# Side-chain swaps in a minibinder against a Chitinibacteraceae transcriptional repressor

Target, a transcriptional repressor from Chitinibacteraceae (possibly a single domain of it): MMSDHDVQSALTEVESICKQKSIQLTPIRKLAFSLLLTAPNGLKAYELLDKIKLQKSSATPPTAYRALDFLLEHGFAHKISKLNTFVACKHLCHHADTPSFLLICPCCQNVTEYDNESMNHSLIDALAASGFRLMEKEIEITATCPGCLTLGR

Starting minibinder, 88 residues: SRKMRQGAEAVIRIFADNPDKTPEESWALVEKRFGELNAERVARGLPAFTEEQIAELSMIAWEAKSKFPPSSPEFRRFVLRKTREHLG

The predicted pose of the binder on its target:
Amino acid sequence: MMSDHDVQSALTEVESICKQKSIQLTPIRKLAFSLLLTAPNGLKAYELLDKIKLQKSSATPPTAYRALDFLLEHGFAHKISKLNTFVACKHLCHHADTPSFLLICPCCQNVTEYDNESMNHSLIDALAASGFRLMEKEIEITATCPGCLTLGR
Amino acid sequence: SRKMRQGAEAVIRIFADNPDKTPEESWALVEKRFGELNAERVARGLPAFTEEQIAELSMIAWEAKSKFPPSSPEFRRFVLRKTREHLG
């Protein structure tokens, strides 16, 4: 669970990145990011819409689509396809053109964002050696988490 | 479920018939069609689609559109699969 300080820090970083890149961080886009950031297990698209409606009762599915598309496009969020959920990116300052690994525990469904530069380079290099260019921004891997391994799972 | 299959088929047809619509235009068509569909279902004593179900179906179809042309078999398969996995 992130503290209020950590949430404000992440929001300030997103504002700074948006200013640097001359991209518009509208109130809805900022709200959507903060809602994902304060949801410890992420949100499904409709759950995000419901939370947005608490501040903008006229919000509709396009409101959520557009906000999510913005956050995904700029690397502020990741989609977890296996769970149909969205999570705020925890590694904003280290995202380059390499993928994020999303480790999904099959036992407890916990999702961990795993950022390993050496593994990224090895994967990209191996694919390039076979003539492939990696296009994925997120790679989902099913892996038992440390907590479940400790319990003998 | 039969209900959610009917909902999925409805959004598939809307998007296939209206491939060049904006998100807002697509949502308006979805709202209109499900309003009609719900009136028919209620008249027959069947449960209406909830706002949540309609929104989720629309979101599934919009996701499918980002990956496949709406008239394609891949679009249809995607929407049916996601509906079954997430909505029953």
């Amino acid at each position: 669970m992130m503290s209020d300080h950590d949430v404000q820090s992440a929001l300030t970083e997103v504002e700074s990145i948006c200013k640097q890149k001359s991209i518009q961080l509208t109130p809805i886009r900022k709200l959507a990011f903060s809602l994902l950031l304060t949801a410890p297990n992420g949100l499904k698209a409709y759950e995000l819409l419901d939370k947005i409606k608490l501040q903008k009762s006229s919000a509709t599915p396009p409101t959520a689509y557009r906000a999510l598309d913005f956050l995904l496009e700029h690397g502020f969020a990741h989609k977890i396809s296996k769970l149909n959920t969205f999570v705020a990116c925890k590694h904003l300052c280290h995202h380059a053109d390499t993928p994020s690994f999303l480790l999904i525990c099959p036992c407890c469904q916990n999702v961990t964002e795993y950022d390993n530069e050496s593994m990224n380079h090895s994967l990209i290099d191996a694919l390039a050696a076979s003539g492939f260019r990696l296009m994925e921004k997120e790679i989902e891997i099913t892996a038992t988490c440390p907590g479940c391994l400790t319990l003998g799972r | 479920s039969r209900k959610m299959r009917q909902g999925a088929e409805a959004v598939i047809r809307i998007f296939a018939d209206n491939p060049d619509k904006t998100p807002e235009e697509s949502w308006a068509l979805v709202e209109k069609r499900f309003g009609e569909l719900n009136a028919e279902r209620v008249a027959r004593g069947l449960p209406a689609f909830t706002e949540e179900q309609i929104a989720e179906l629309s979101m599934i179809a919009w996701e499918a559109k980002s990956k496949f042309p709406p008239s394609s078999p891949e679009f249809r398969r995607f929407v049916l699969r996601k509906t079954r996995e997430h909505l029953g």

The site is mostly helical and centres on target Pro61, Pro62 and Tyr65, with Ala45 and Tyr46 alongside. From binder helix 2, Pro23, Glu24 and Trp27 cover the target prolines, and Glu24 forms a salt bridge with target Arg66. Binder helix 3 runs across both target tyrosines and pairs its Glu63 with target Lys79, while His86 of binder helix 4 rests on target Asn84.

All structures are predicted, and the binding outcomes are computed from them rather than measured. Each trial makes swaps in the working design, the best binder up to that point, and is compared with it.

## Helix 3 beside target Tyr46

In trial 1, E52D/E56T is predicted to confer greatly diminished binding. Both binder glutamates originally lie against target Tyr46, whereas the variant cannot be placed on the target with confidence. The shorter side chains may fail to reach the ring, but the effects of the two swaps cannot be separated.

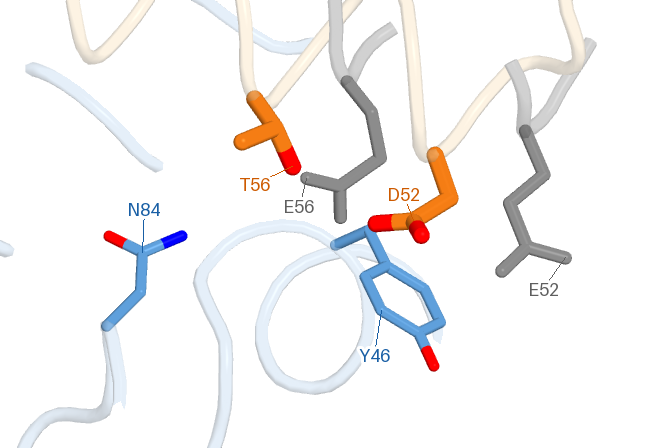
E52D/E56T near target Tyr46 and Asn84, with old side chains in gray, new ones in orange and target residues in blue. In every panel, a dashed line is a polar contact in that particular model; only those that persist from model to model count as bonds in the text.

The E52M mutant of trial 2 should bind about as well as the working design. Methionine meets target Tyr46 as glutamate does, suggesting that this contact needs no negative charge. Glu52 stays.

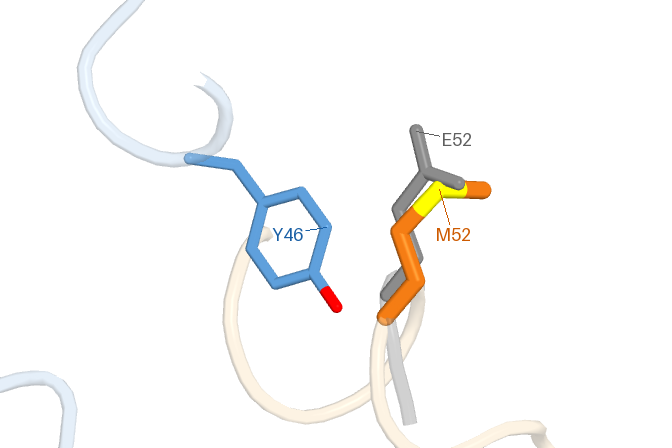
E52M beside target Tyr46.

## The central patch and its charged borders

For P23V/M59K, trial 3, predicted affinity goes down. Binder Val23 keeps the proline's contacts and adds target Tyr65. Binder Lys59 holds on to target Ala45 and Tyr65 but gives up methionine's contacts with Tyr46, Leu49 and Pro61, and binder Trp62 leaves target Tyr65. A charge in this largely nonpolar patch is a plausible cause, although neither swap is tested alone. Both are discarded.

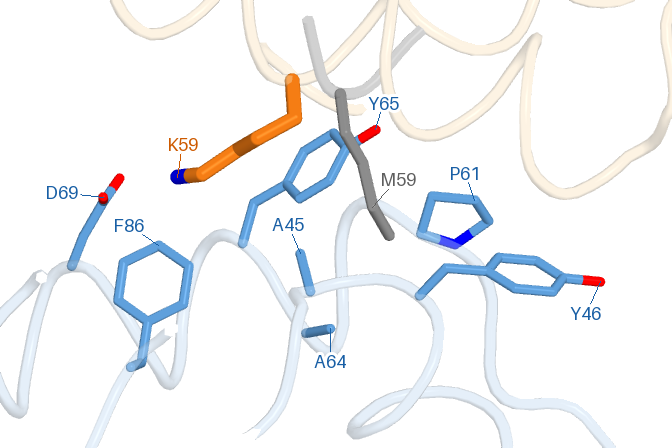
M59K among target Ala45, Tyr46, Pro61 and Tyr65.

In the modelled complex of trial 4, the E63M variant binds less favorably than the working design. Methionine trades the salt bridge to target Lys79 for nonpolar contact with target Leu68 and Phe86. The ion pair appears to be worth more, and Glu63 is retained.

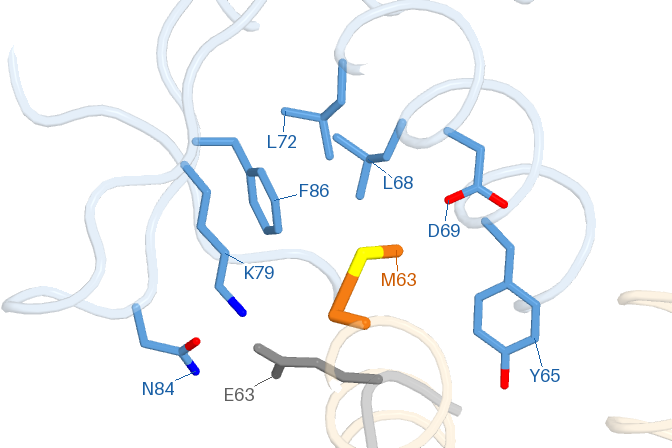
E63M with target Leu68, Lys79 and Phe86.

In trial 5, E24V/W27Y is expected to confer much weaker binding. Valine cannot reproduce the salt bridge to target Arg66, and tyrosine offers less surface than the tryptophan that covers target Thr60, Pro61 and Pro62. Either loss could matter, but no reliable arrangement of the complex emerges to distinguish them. Neither swap is kept.

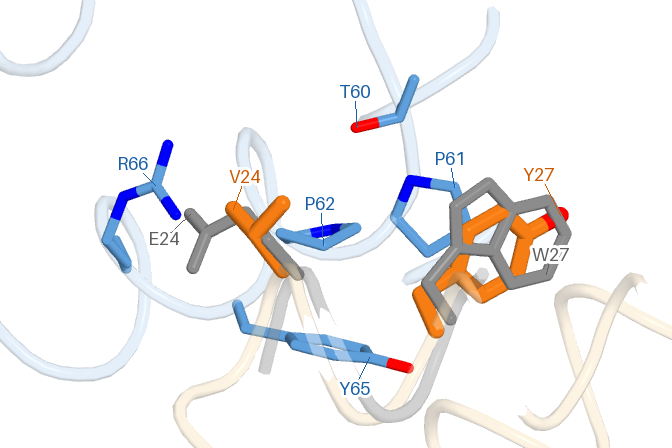
E24V/W27Y opposite target Thr60, Pro61, Pro62 and Arg66.

The E51D mutant of trial 6 should bind much as the working design does. Glu51, on binder helix 3, only grazes target Tyr46 and Lys53, and aspartate makes no lasting contact. Binder Lys82 also comes near the similarly charged target Lys79, without evident net cost. Glu51 stays.

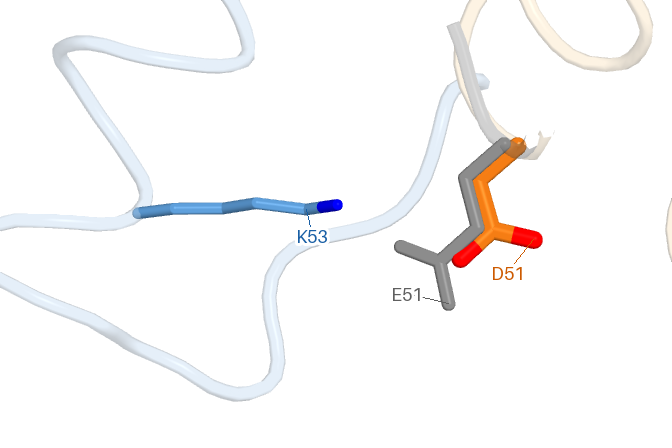
E51D near target Lys53.

For S58W, trial 7, predicted affinity goes up. Ser58 of binder helix 3 hydrogen-bonds to target Tyr65, whereas tryptophan spreads over target Pro61, Pro62 and Tyr65. Aromatic faces fit well against proline rings, which probably outweighs the lost hydrogen bonding and the withdrawal of binder Met59 from that tyrosine. S58W enters the working design.

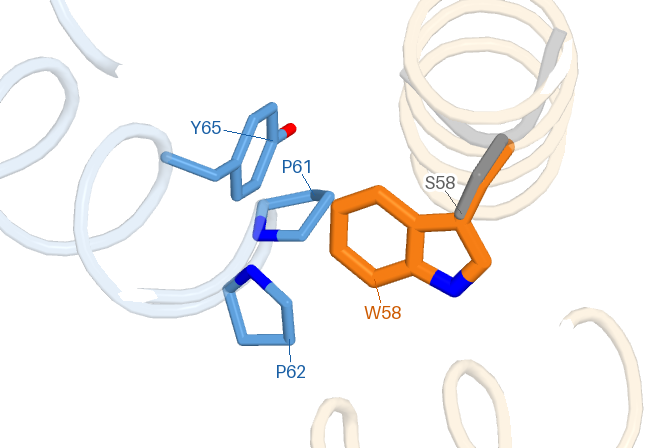
S58W with target Pro61, Pro62 and Tyr65.

As modelled in trial 8, the E63D variant binds about as favorably as the working design. Aspartate preserves the salt bridge to target Lys79, so, taken with E63M, charge seems more important here than length. Binder Met59 gains contact with target Tyr46 and Leu49, and binder Trp62 a hydrogen bond to target Tyr65, without net benefit. Glu63 remains.

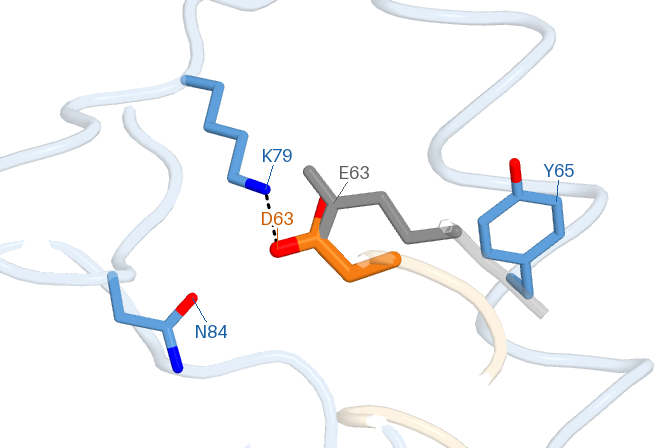
E63D with target Tyr65, Lys79 and Asn84.

In trial 9, E52D alone is predicted to confer diminished binding. Binder Glu52 lies against target Tyr46 and hydrogen-bonds to it, while aspartate loses both interactions and sits near target Asp50. Since methionine is tolerated, short reach and repulsion between the acids are the likely problems. The swap is dropped.

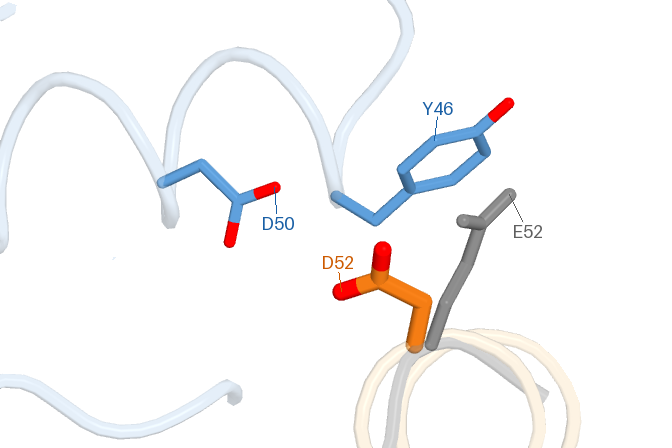
E52D with target Tyr46 and Asp50.

## Around target Pro61 and Pro62

The E24D/W58F mutant of trial 10 should bind less avidly than the working design. Binder Asp24 still pairs with target Arg66 but leaves Pro62, and binder Phe58 covers the target prolines but misses Tyr65. Binder Pro23 also separates from target Arg66. Both smaller side chains give up packing, so either may be responsible, and neither is adopted.

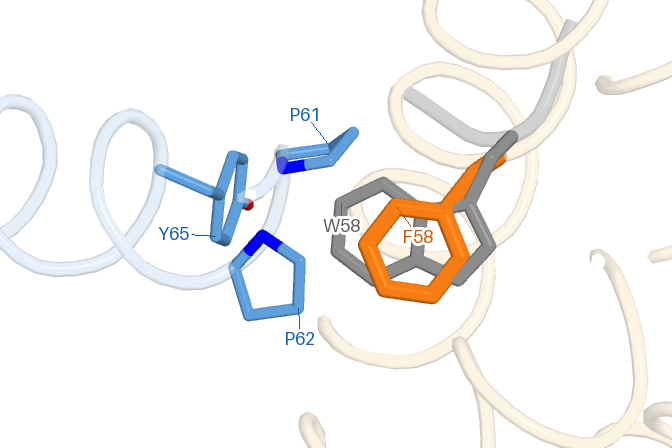
W58F with target Pro61, Pro62 and Tyr65.

For W58R, trial 11, predicted affinity goes down sharply. The variant has no dependable docked position, so its contacts are unknown. A flexible, charged chain presumably substitutes poorly for the indole lying on target Pro61, Pro62 and Tyr65. Trp58 stays.

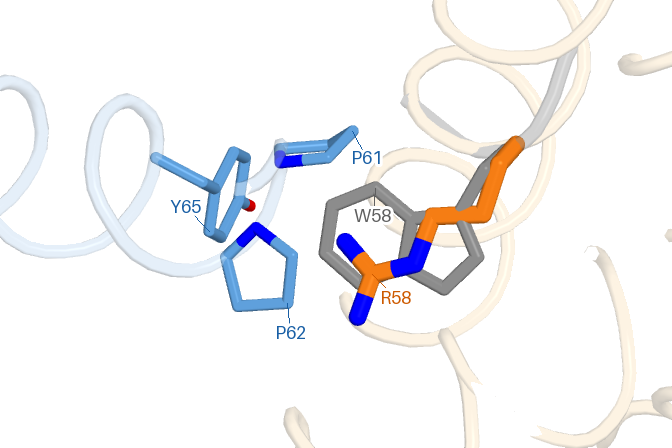
W58R, laid onto the earlier design's pose, with target Pro61, Pro62 and Tyr65.

In the calculations for trial 12, the W58E variant binds far less favorably than the working design. Its placement is also uncertain. With both charges faring badly, the target's proline and tyrosine rings appear to prefer a broad, uncharged partner. Trp58 is again retained.

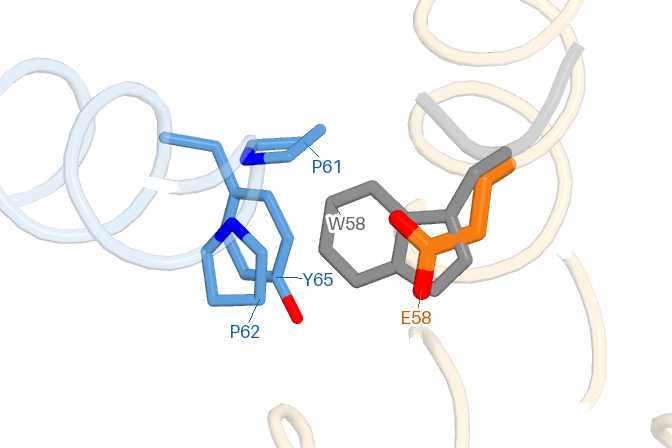
W58E with target Pro61, Pro62 and Tyr65.

In trial 13, M59F is predicted to confer improved binding. Binder Met59 by now contacts target Ala45 and Pro61, and phenylalanine extends this to Tyr46 and Ala64. Target Tyr65 also gains packing from binder Pro23 and a hydrogen bond from binder Trp62. The rigid ring probably fills the space beside the small alanines more completely. M59F is carried forward.

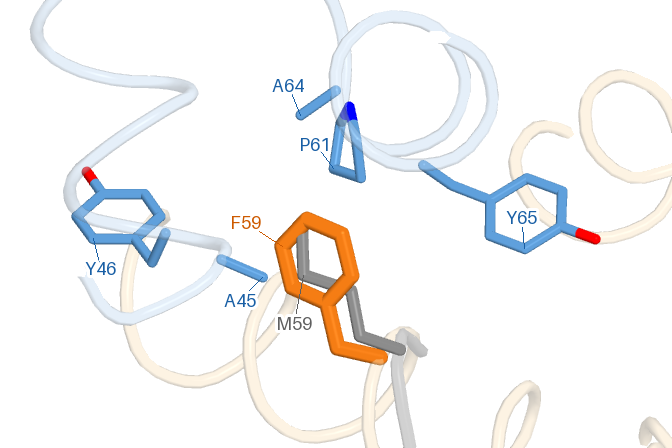
M59F among target Ala45, Tyr46, Pro61, Ala64 and Tyr65.

## The margins of the interface

The W62M/H86R mutant of trial 14 should bind more avidly than the working design. Binder Met62 stays against target Tyr65 without tryptophan's hydrogen bond. Binder Arg86 keeps histidine's contact with target Asn84 and adds a hydrogen bond to it, though it approaches the positive target Lys79. Elsewhere, binder Ala55 reaches target Pro61, while binder Pro23 and Phe59 lose target Pro62 and Ala64, respectively. The new hydrogen bond may help, but these mixed changes single out neither swap. Both join the working design.

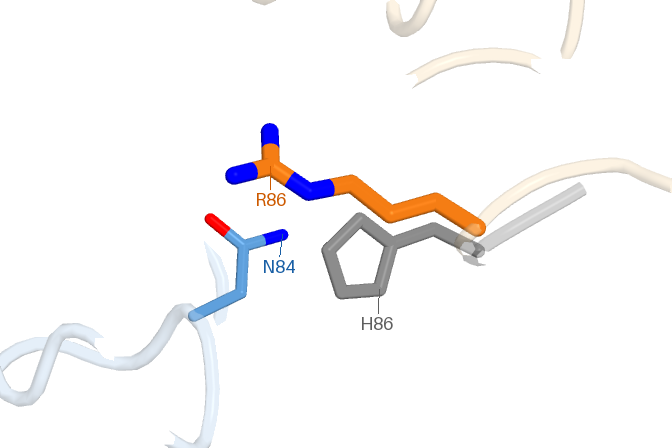
H86R beside target Asn84.

For E51D on this background, trial 15, predicted affinity stays about the same. Faint contact with target Tyr46 persists and that with Lys53 disappears, consistent with a position that contributes little. Glu51 is kept.

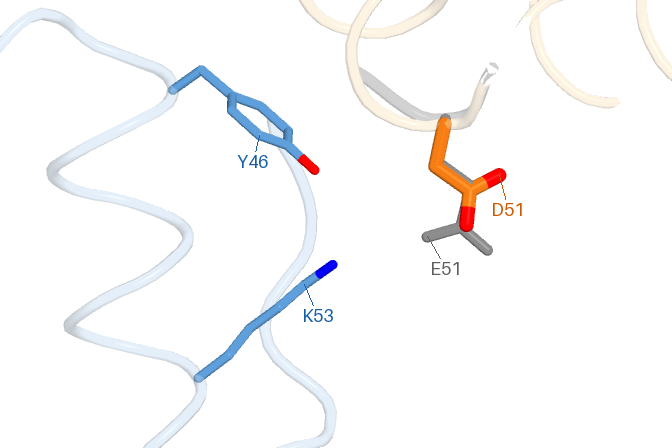
E51D with target Tyr46 and Lys53.

In the modelled complex of trial 16, the P23E variant binds about as favorably as the working design. Glutamate keeps the contact with target Tyr65 and exchanges Arg66 for Pro62, forming no salt bridge with the arginine. The trade appears even, and binder Pro23 stays.

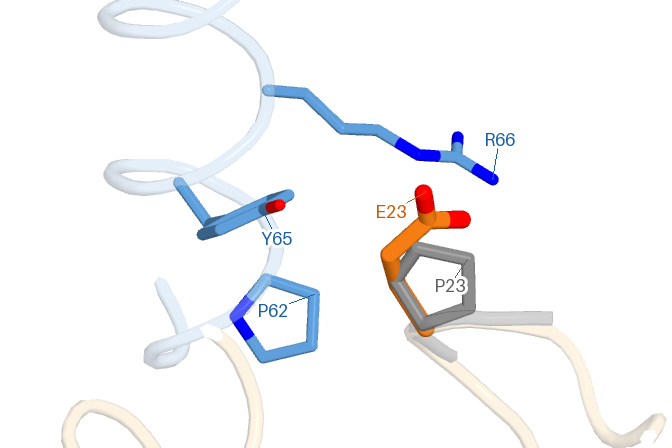
P23E with target Pro62, Tyr65 and Arg66.

In trial 17, E52K is expected to confer essentially no change in binding. Lysine lies along target Tyr46 as glutamate and methionine do, which suggests that length matters more than charge at this position. The swap is not adopted.

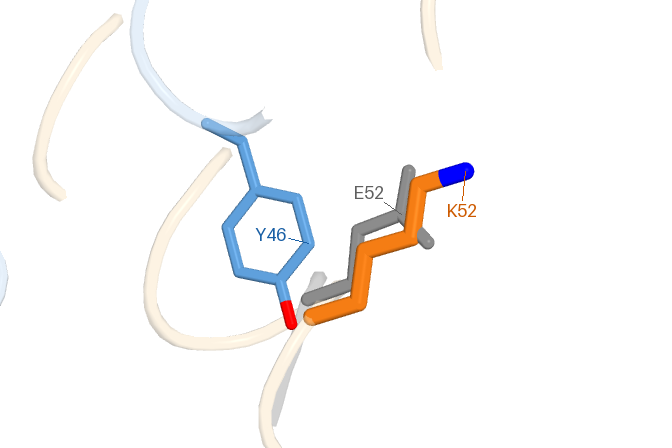
E52K beside target Tyr46.

## The interface as a whole

The best design carries S58W/M59F/W62M/H86R. Its interface is modelled with confidence, and its predicted binding is far better than that of the starting design.

Its sequence is: SRKMRQGAEAVIRIFADNPDKTPEESWALVEKRFGELNAERVARGLPAFTEEQIAELWFIAMEAKSKFPPSSPEFRRFVLRKTRERLG

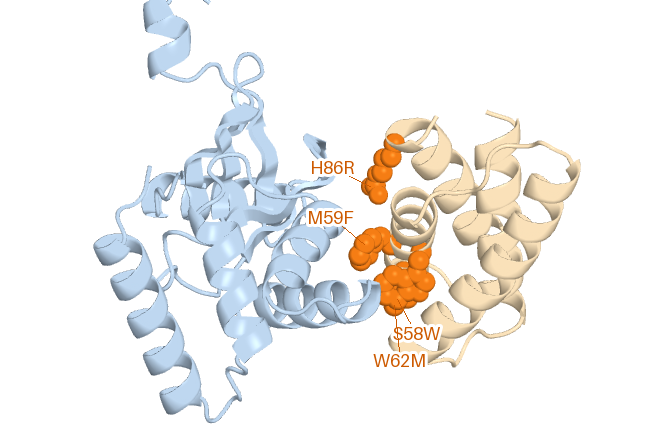
The whole final complex, with the target in pale blue, the binder in pale orange and the S58W/M59F/W62M/H86R side chains as orange spheres.

The predictions favor an aromatic centre on binder helix 3: tryptophan at 58 over target Pro61, Pro62 and Tyr65, and phenylalanine at 59 against target Ala45, Tyr46, Pro61 and Tyr65. Around it, they favor a long side chain at binder position 52 for target Tyr46, an acid of either length at 63 for target Lys79, and binder Met62 and Arg86 together, facing target Tyr65 and Asn84. Binder Glu24 and Trp27 appear worth preserving, though the evidence comes only from paired swaps. Binder position 51 tolerates aspartate, and 23 tolerates glutamate.

The predictions disfavor charge at binder position 58, and possibly at 59, as well as shortening 52 to aspartate and giving up the salt bridge at 63 for nonpolar contact.